# Fitting a Nanobody to the Helical Face of Tubulin-Specific Chaperone A

Charged side chains on a protein surface are well solvated, and a binder that covers them must compensate for the water it displaces. The site considered here, on tubulin-specific chaperone A from Araneus ventricosus, poses this problem: its helices and an adjoining loop mix acidic and basic residues with nonpolar ones. All structures and binding outcomes below are computed, and none has been measured.

The target, possibly one domain of the full protein, has the sequence: MPVDSKLLKKQRKSFRTSFTVCAKKIEDELIKKAPQLNKLSILKSQIRDKFARLETCQAEISNLILKVEDAEQAYEEDFLSAEKYRDNYIELCSQIEQMCLKDSSTKDLSEKRI

The starting nanobody (VHH) has the sequence: EVQLVESGGGLVQPGGSLRLSCAASGFRFSLASFSWVRQAPGKGLEWIGRITYSGTTTYNPSLESLVTISRDNSKNTLYLQMNSLRAEDTATYYCARVYPFLPNPYDFDNYYWGQGTTVTVSS

Folding the sequences together gives this model.
């Protein structure tokens, strides 16, 4: 077993943890009765960077899995695991964007009354 | 002022059924996800299941046939239905707010815990 595969999986664990910590901060803010939009904007930028690093590492792991004979089952299981992080990222970003659009529309209506 | 208050515990005969409630306040209930967890006397915490904000449930495989988790967003209330109860189901039952994406359900350091309600199953 290549040592590089074990090292990459340890790095992926660290990147997944870093992503998840940021995702928790986003959810904690979103569920507040009065979420701070500036805080959500910063967190969105942070989780985007963390997700990009995770996806780079994930691609390397996926390539290594595909080099092994009879890799189809292992690749499918790993792909489905990675999809959970992709779905979570997309969901959180969508929720932040929807929150920002509602506040922007409210401010626009208030400003235009003059 | 996040608060989770369980109720509906008490004494029940073996083979009986019981529905526990968890009343939540201080946050947007409809956007939150929850777990039920129990602790039998002298034992560790056992995860029962989770329900996400979208209503998707996941259960401990050893309990899946015996329990049902549901939510009523209009009442800010989480439910645990338990059937075919046995003496080994005697425990303190907790609801907890959790994150919808929690790969390890036993990551209890990230739970917001309720106070617990005690269920005793006695013949």

Numbering is sequential along each chain and follows no antibody scheme. Every substitution is in the binder, whose recognition loops are CDR1, CDR2 and CDR3. Each variant is made from, and compared with, the best design so far, called the incumbent.

## 1. Arg97Tyr

The predicted effect of Arg97Tyr, in CDR3, is negative. In the starting design, the arginine forms a salt bridge with target Asp28 and rests against target Ile31. Tyrosine offers a nonpolar surface but has neither the charge nor the flexibility of arginine, and either difference could matter. The variant cannot be placed reliably on the target, so its contacts are unknown.

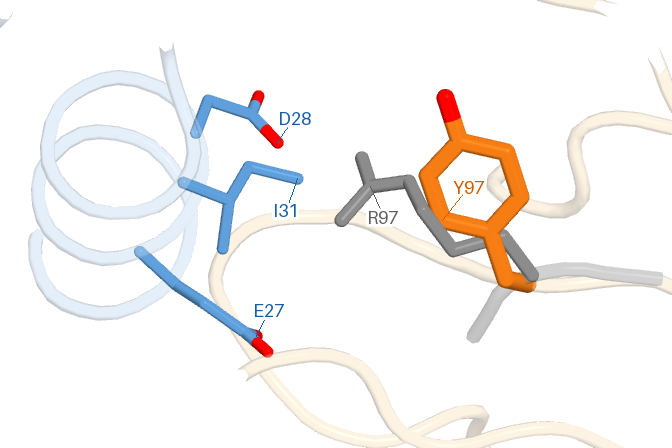
Arg97Tyr is overlaid on the incumbent's pose, with the old side chain in gray, the new one in orange and target Glu27, Asp28 and Ile31 in blue. Here and below, any dashes link polar atoms that lie close in one sampled model; the text follows the consensus of the predictions, so the two can differ.

## 2. Tyr53Met

With Tyr53Met in CDR2, the nanobody is expected to be a weaker binder. The tyrosine makes a hydrogen bond to target Glu91, and the methionine side chain has no comparable donor for a carboxylate. Loss of that bond is a plausible cause, although the modelled complex is too uncertain to confirm it.

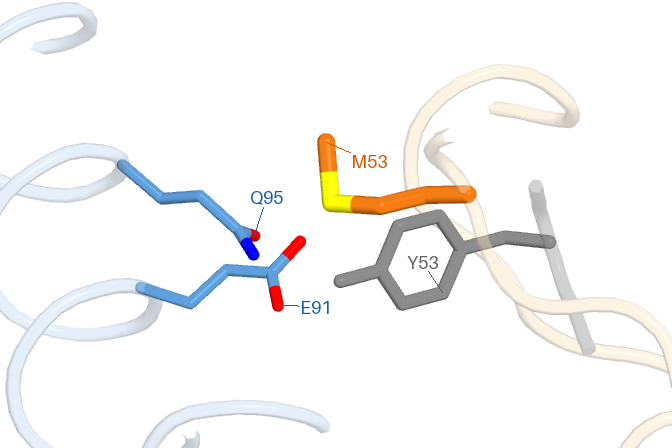
Tyr53Met is shown with target Glu91 and Gln95.

## 3. Arg28Ile/Arg97His/Tyr99Gly

Together, Arg28Ile/Arg97His/Tyr99Gly have a negative predicted effect. Binder Arg28, in CDR1, lies against target Ile31 and Lys32 and shares a backbone-to-backbone hydrogen bond with Ile31. In CDR3, Arg97 pairs with target Asp28, while Tyr99 covers target Lys24, Glu27 and Asp28 and hydrogen bonds to the last of these.

The substitutions remove two arginines and a broad aromatic surface, and no dependable binding geometry emerges. Their separate contributions cannot be read from this variant.

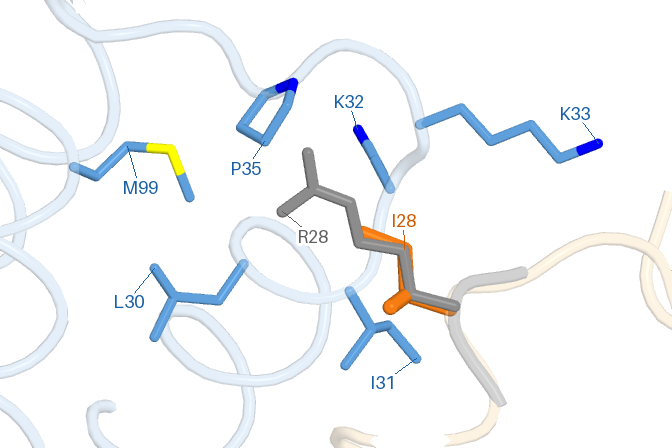
Arg28Ile is superimposed on the incumbent's pose near target Leu30, Ile31, Lys32 and Lys33.

## 4. Arg28Phe

Arg28Phe is expected to give a weaker binder. Arginine's hydrogen bond to target Ile31 uses the backbone, so phenylalanine could in principle keep it. A rigid ring, however, may not lie along target Ile31 and Lys32 as a flexible chain does. This remains an inference because the variant's placement is unresolved.

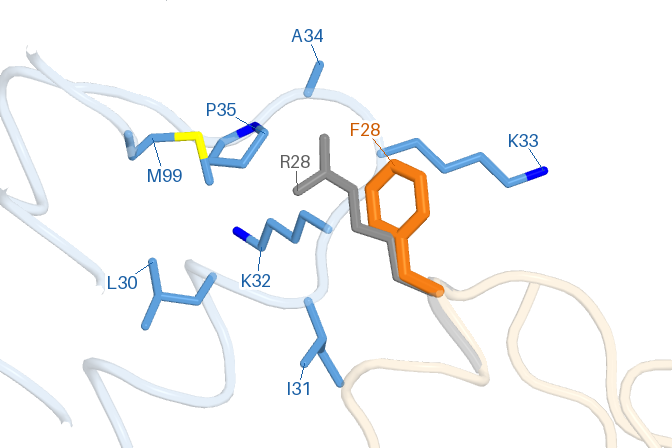
Arg28Phe is laid onto the incumbent's pose beside target residues Leu30 through Pro35 and Met99.

## 5. Ser33Asn

For Ser33Asn, in CDR1, the predicted effect is negative. The serine makes no consistent contact with the target, and the variant has no trustworthy docked structure, so contacts do not explain the result. The larger amide may disturb the binder's own loops.

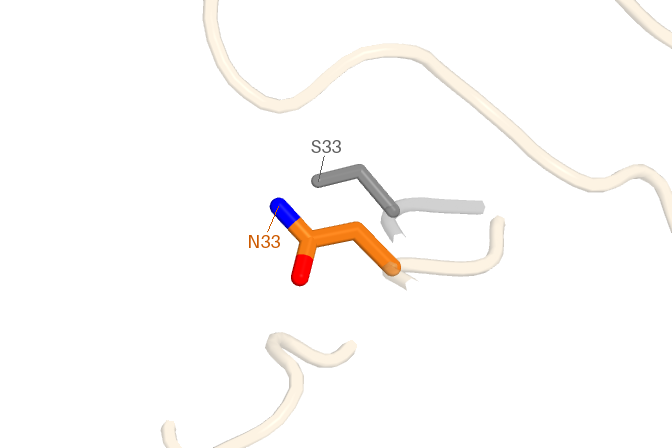
Ser33Asn is shown with no target residue close enough to draw.

## 6. Tyr99His

The CDR3 substitution Tyr99His has a negative predicted effect. Histidine is aromatic and can form hydrogen bonds, but it is shorter than tyrosine. It may be unable to reach target Asp28 while also covering target Lys24 and Glu27, though the prediction leaves its position in doubt.

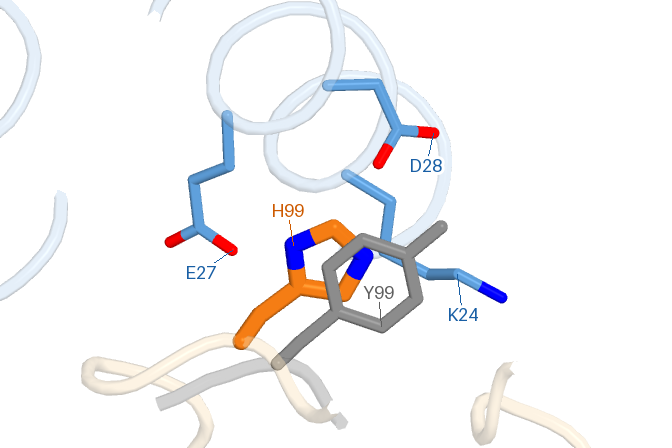
Tyr99His appears with target Lys24, Glu27 and Asp28.

## 7. Arg28Tyr

A weaker binder is expected from Arg28Tyr, so the starting design remains the incumbent. No credible arrangement replaces the arginine's contacts with target Ile31 and Lys32. Since tyrosine and phenylalanine both fall short, this CDR1 position appears to prefer arginine's flexibility or charge to a ring, with or without a hydroxyl.

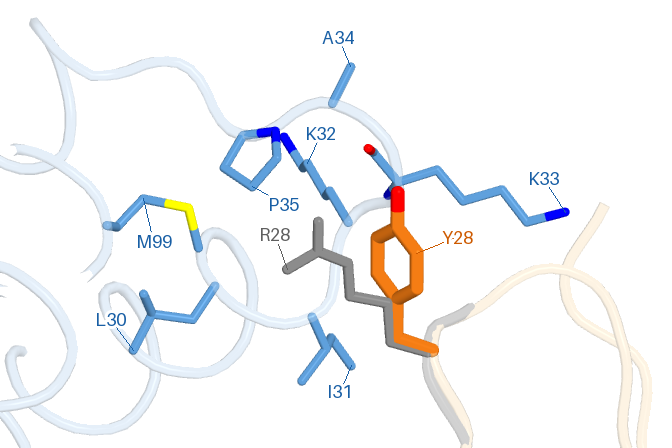
Arg28Tyr is overlaid on the incumbent's pose beside target residues Leu30 through Pro35 and Met99.

## 8. Leu31Arg

The predicted effect of Leu31Arg, in CDR1, is positive, and this variant becomes the incumbent. The leucine only grazes target Glu27, Leu30 and Ile31, and the arginine makes similarly light contact with target Leu30, Ile31, Gln95 and Met99. Elsewhere, binder Ala32 settles against target Ile31, while binder Arg97 loses its salt bridge to target Asp28 and binder Asn110 loses its packing against target Lys24.

These contacts do not readily explain the gain. One possibility is that a partly exposed position suits arginine, whose charged tip is more easily hydrated than leucine.

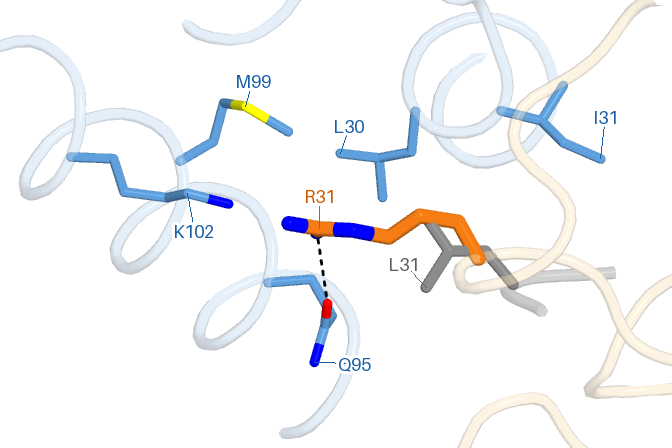
Leu31Arg is shown among target Leu30, Ile31, Gln95, Met99 and Lys102.

## 9. Ala32Leu

Ala32Leu, in CDR1, is expected to produce a much weaker binder. The incumbent's alanine sits directly against target Ile31, whereas the leucine variant finds no convincing fit. A space that accommodates a methyl group probably has no room for three more carbons, even though both partners are hydrophobic.

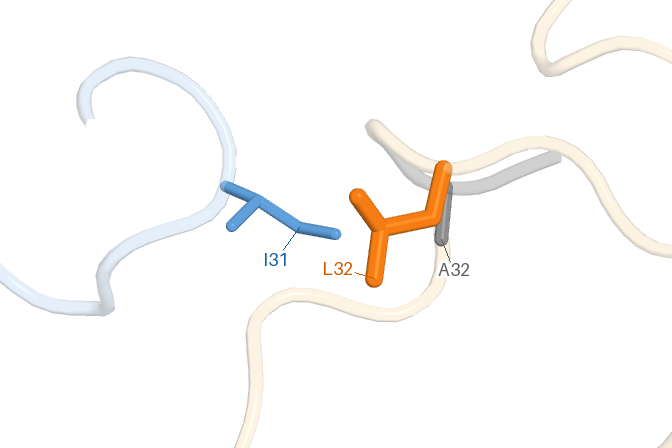
Ala32Leu is superimposed on the incumbent's pose next to target Ile31.

## 10. Tyr53Phe/Arg97Tyr/Tyr99Ala

The combination Tyr53Phe/Arg97Tyr/Tyr99Ala has a strongly negative predicted effect. In the incumbent, Tyr53 hydrogen bonds to target Glu91 and lies against both it and Gln95. Binder Arg97 touches target Ile31, and binder Tyr99 keeps its packing and its hydrogen bond to target Asp28.

The substitutions remove the hydroxyls at positions 53 and 99, along with the ring at 99, and put a ring at 97. The resulting complex is poorly defined, and no single change can be assigned the loss.

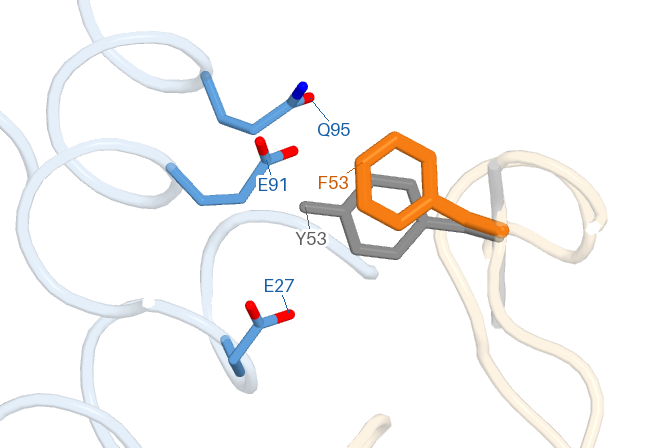
Tyr53Phe is laid onto the incumbent's pose with target Glu27, Glu91 and Gln95.

## 11. Tyr99Phe

With Tyr99Phe alone, the nanobody is expected to be a much weaker binder. Phenylalanine retains the ring that covers target Lys24, Glu27 and Asp28 and lacks only the hydroxyl, yet the variant has no reliable orientation on the target. This points to the hydrogen bond with Asp28 as an important interaction. Read alongside Tyr99His, it suggests that the position needs a donor held at tyrosine's reach.

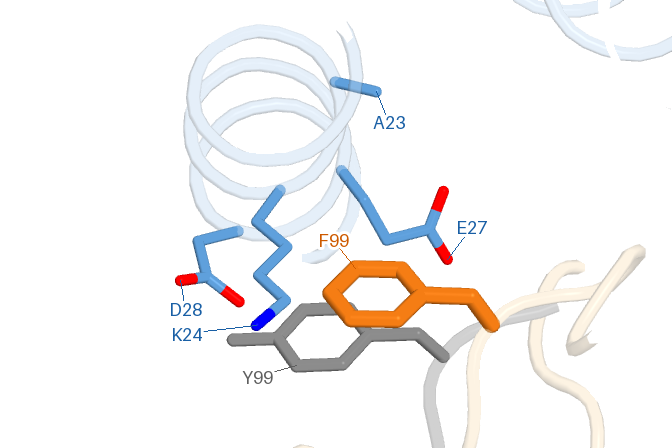
Tyr99Phe is shown with target Ala23, Lys24, Glu27 and Asp28.

## 12. Pro100Leu

Pro100Leu, in CDR3, has a positive predicted effect and joins Leu31Arg in the incumbent. The proline rests against target Glu27, whereas the leucine forms a backbone hydrogen bond to Glu27 and leans on target Glu91. Binder Arg97 regains its salt bridge with target Asp28, although binder Ala32 loses its contact with target Ile31.

Proline has no backbone amide hydrogen, so replacing it supplies a donor and relaxes the loop's geometry. The benefit may therefore come from the main chain as well as the side chain.

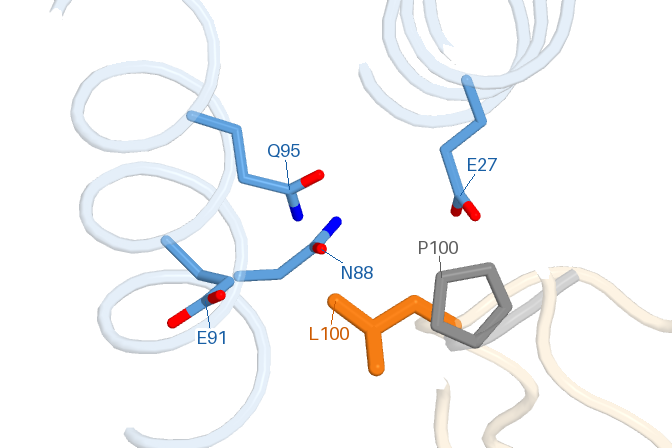
Pro100Leu appears with target Glu27, Asn88, Glu91 and Gln95.

## 13. Leu100Lys

Leu100Lys is expected to give a weaker binder, and leucine is retained. Lysine keeps the backbone hydrogen bond to target Glu27 and the packing against target Glu91, and it adds a salt bridge to Glu91. Binder Tyr53 also gains a hydrogen bond to target Gln95, and binder Asn110 comes to rest against target Lys24.

The contacts alone would suggest the opposite outcome. Possibly, removing water from the lysine's charge costs more than the ion pair repays, a cost that leucine avoids.

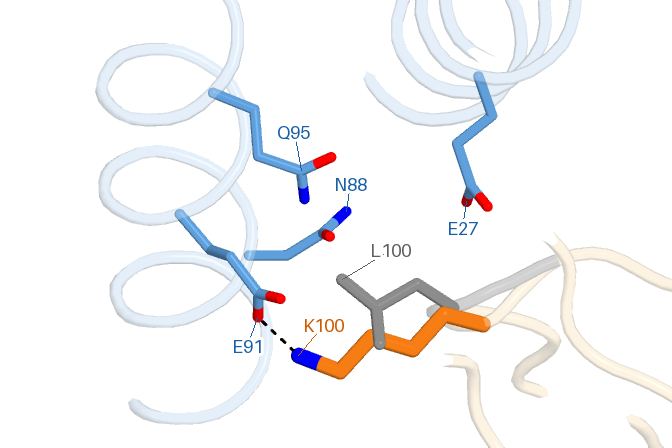
Leu100Lys is shown with target Glu27, Asn88, Glu91 and Gln95.

## 14. Ser54Arg/Asn104Asp/Asp109Gly

For Ser54Arg/Asn104Asp/Asp109Gly, the predicted effect is positive, and all three substitutions enter the incumbent. In CDR2, Ser54 has no lasting target contact, but Arg54 forms a salt bridge with target Glu91. Its neighbor Tyr53 gains a hydrogen bond to target Gln95. CDR3 positions 104 and 109 have no regular partner on the target before or after.

The new ion pair is an attractive explanation, but no variant isolates it. The other two substitutions could contribute through loop shape or charge distribution.

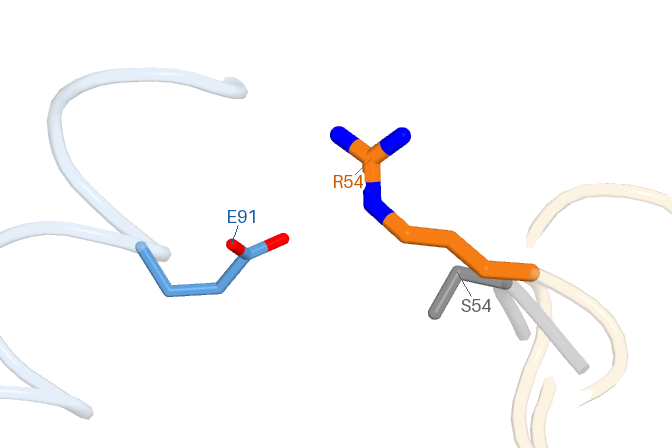
Ser54Arg is shown with target Glu91.

## 15. Thr58Asp

The predicted effect of Thr58Asp, in CDR2, is roughly neutral, and the incumbent stands. Neither threonine nor aspartate engages the target consistently, so the added negative charge probably lies too far from the interface to matter.

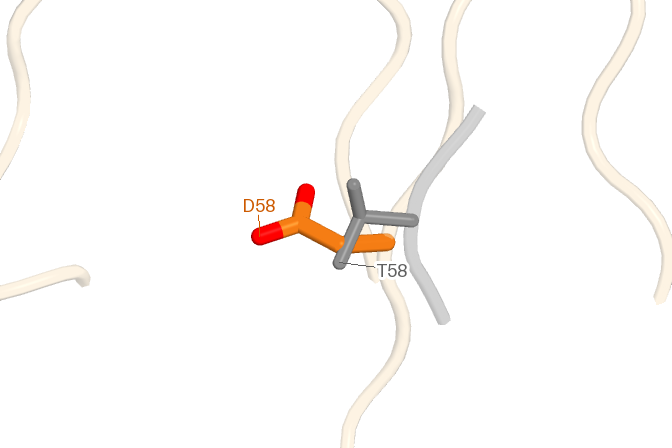
Thr58Asp appears without any target residue near enough to draw.

## 16. Asn110Glu

Asn110Glu, in CDR3, leaves predicted binding essentially unchanged and is not carried forward. The incumbent's asparagine hydrogen bonds to target Lys24, and glutamate turns this into a salt bridge. Water may compete well enough for both charges that the ion pair offers little advantage over the neutral bond.

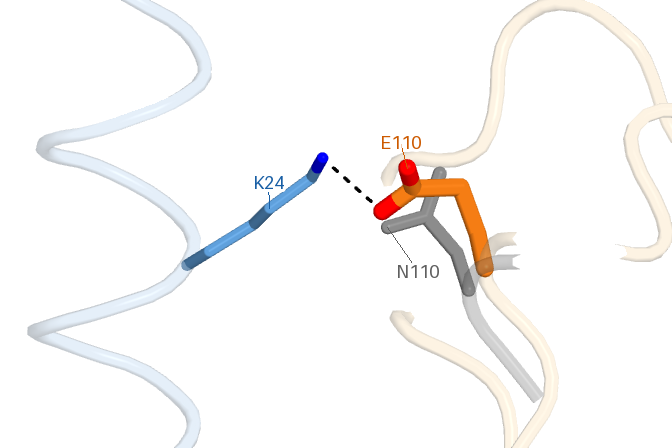
Asn110Glu is shown with target Lys24.

## The resulting design

The best design overall carries Leu31Arg/Ser54Arg/Pro100Leu/Asn104Asp/Asp109Gly. It is expected to be a much stronger binder than the starting nanobody, and its interface is predicted with moderate confidence.

Its sequence is: EVQLVESGGGLVQPGGSLRLSCAASGFRFSRASFSWVRQAPGKGLEWIGRITYRGTTTYNPSLESLVTISRDNSKNTLYLQMNSLRAEDTATYYCARVYLFLPDPYDFGNYYWGQGTTVTVSS

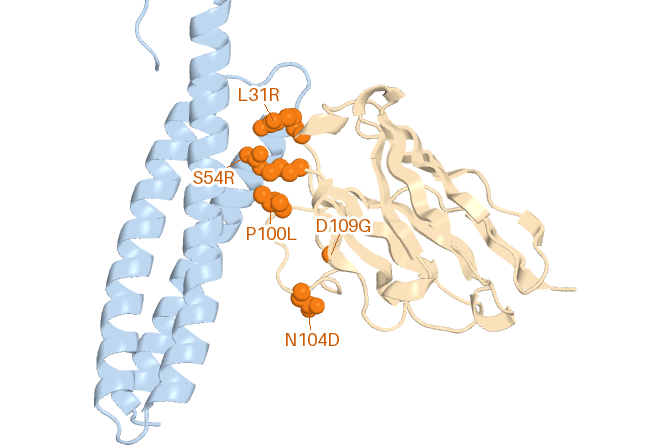
The whole complex is shown with the target in pale blue, the binder in pale orange and the side chains that differ from the start as orange spheres.

## What the target wants from a binder

Along the target helix bearing Lys24, Glu27 and Asp28, the predictions favor well-placed hydrogen bond donors in CDR3. These are the hydroxyl of Tyr99, the charged tip of Arg97 and the backbone at position 100, where leucine is preferred to proline or lysine. Binder position 110 meets target Lys24 about equally well with asparagine or glutamate.

Around target Ile31, they favor a close fit by CDR1, with flexible arginines at positions 28 and 31 and a small residue at 32. In the best design, binder Arg28 extends along target Ile31, Lys32, Lys33 and Pro35 and hydrogen bonds to the backbone of Leu30. Binder Phe27 also covers target Ile31, and binder Phe101 lies against target Lys84, Tyr85 and Asn88, though neither ring is tested by substitution. Facing target Glu91 and Gln95, the favored binder residues are Tyr53 and, with less direct support, Arg54.

The predictions disfavor replacing either interface tyrosine, putting aromatic rings at binder positions 28 or 97, and enlarging binder Ala32 or Ser33. They also give no general reward for salt bridges, since a new one accompanies a loss at position 100, a gain at 54 and no change at 110. A charge appears to help only where its surroundings suit it.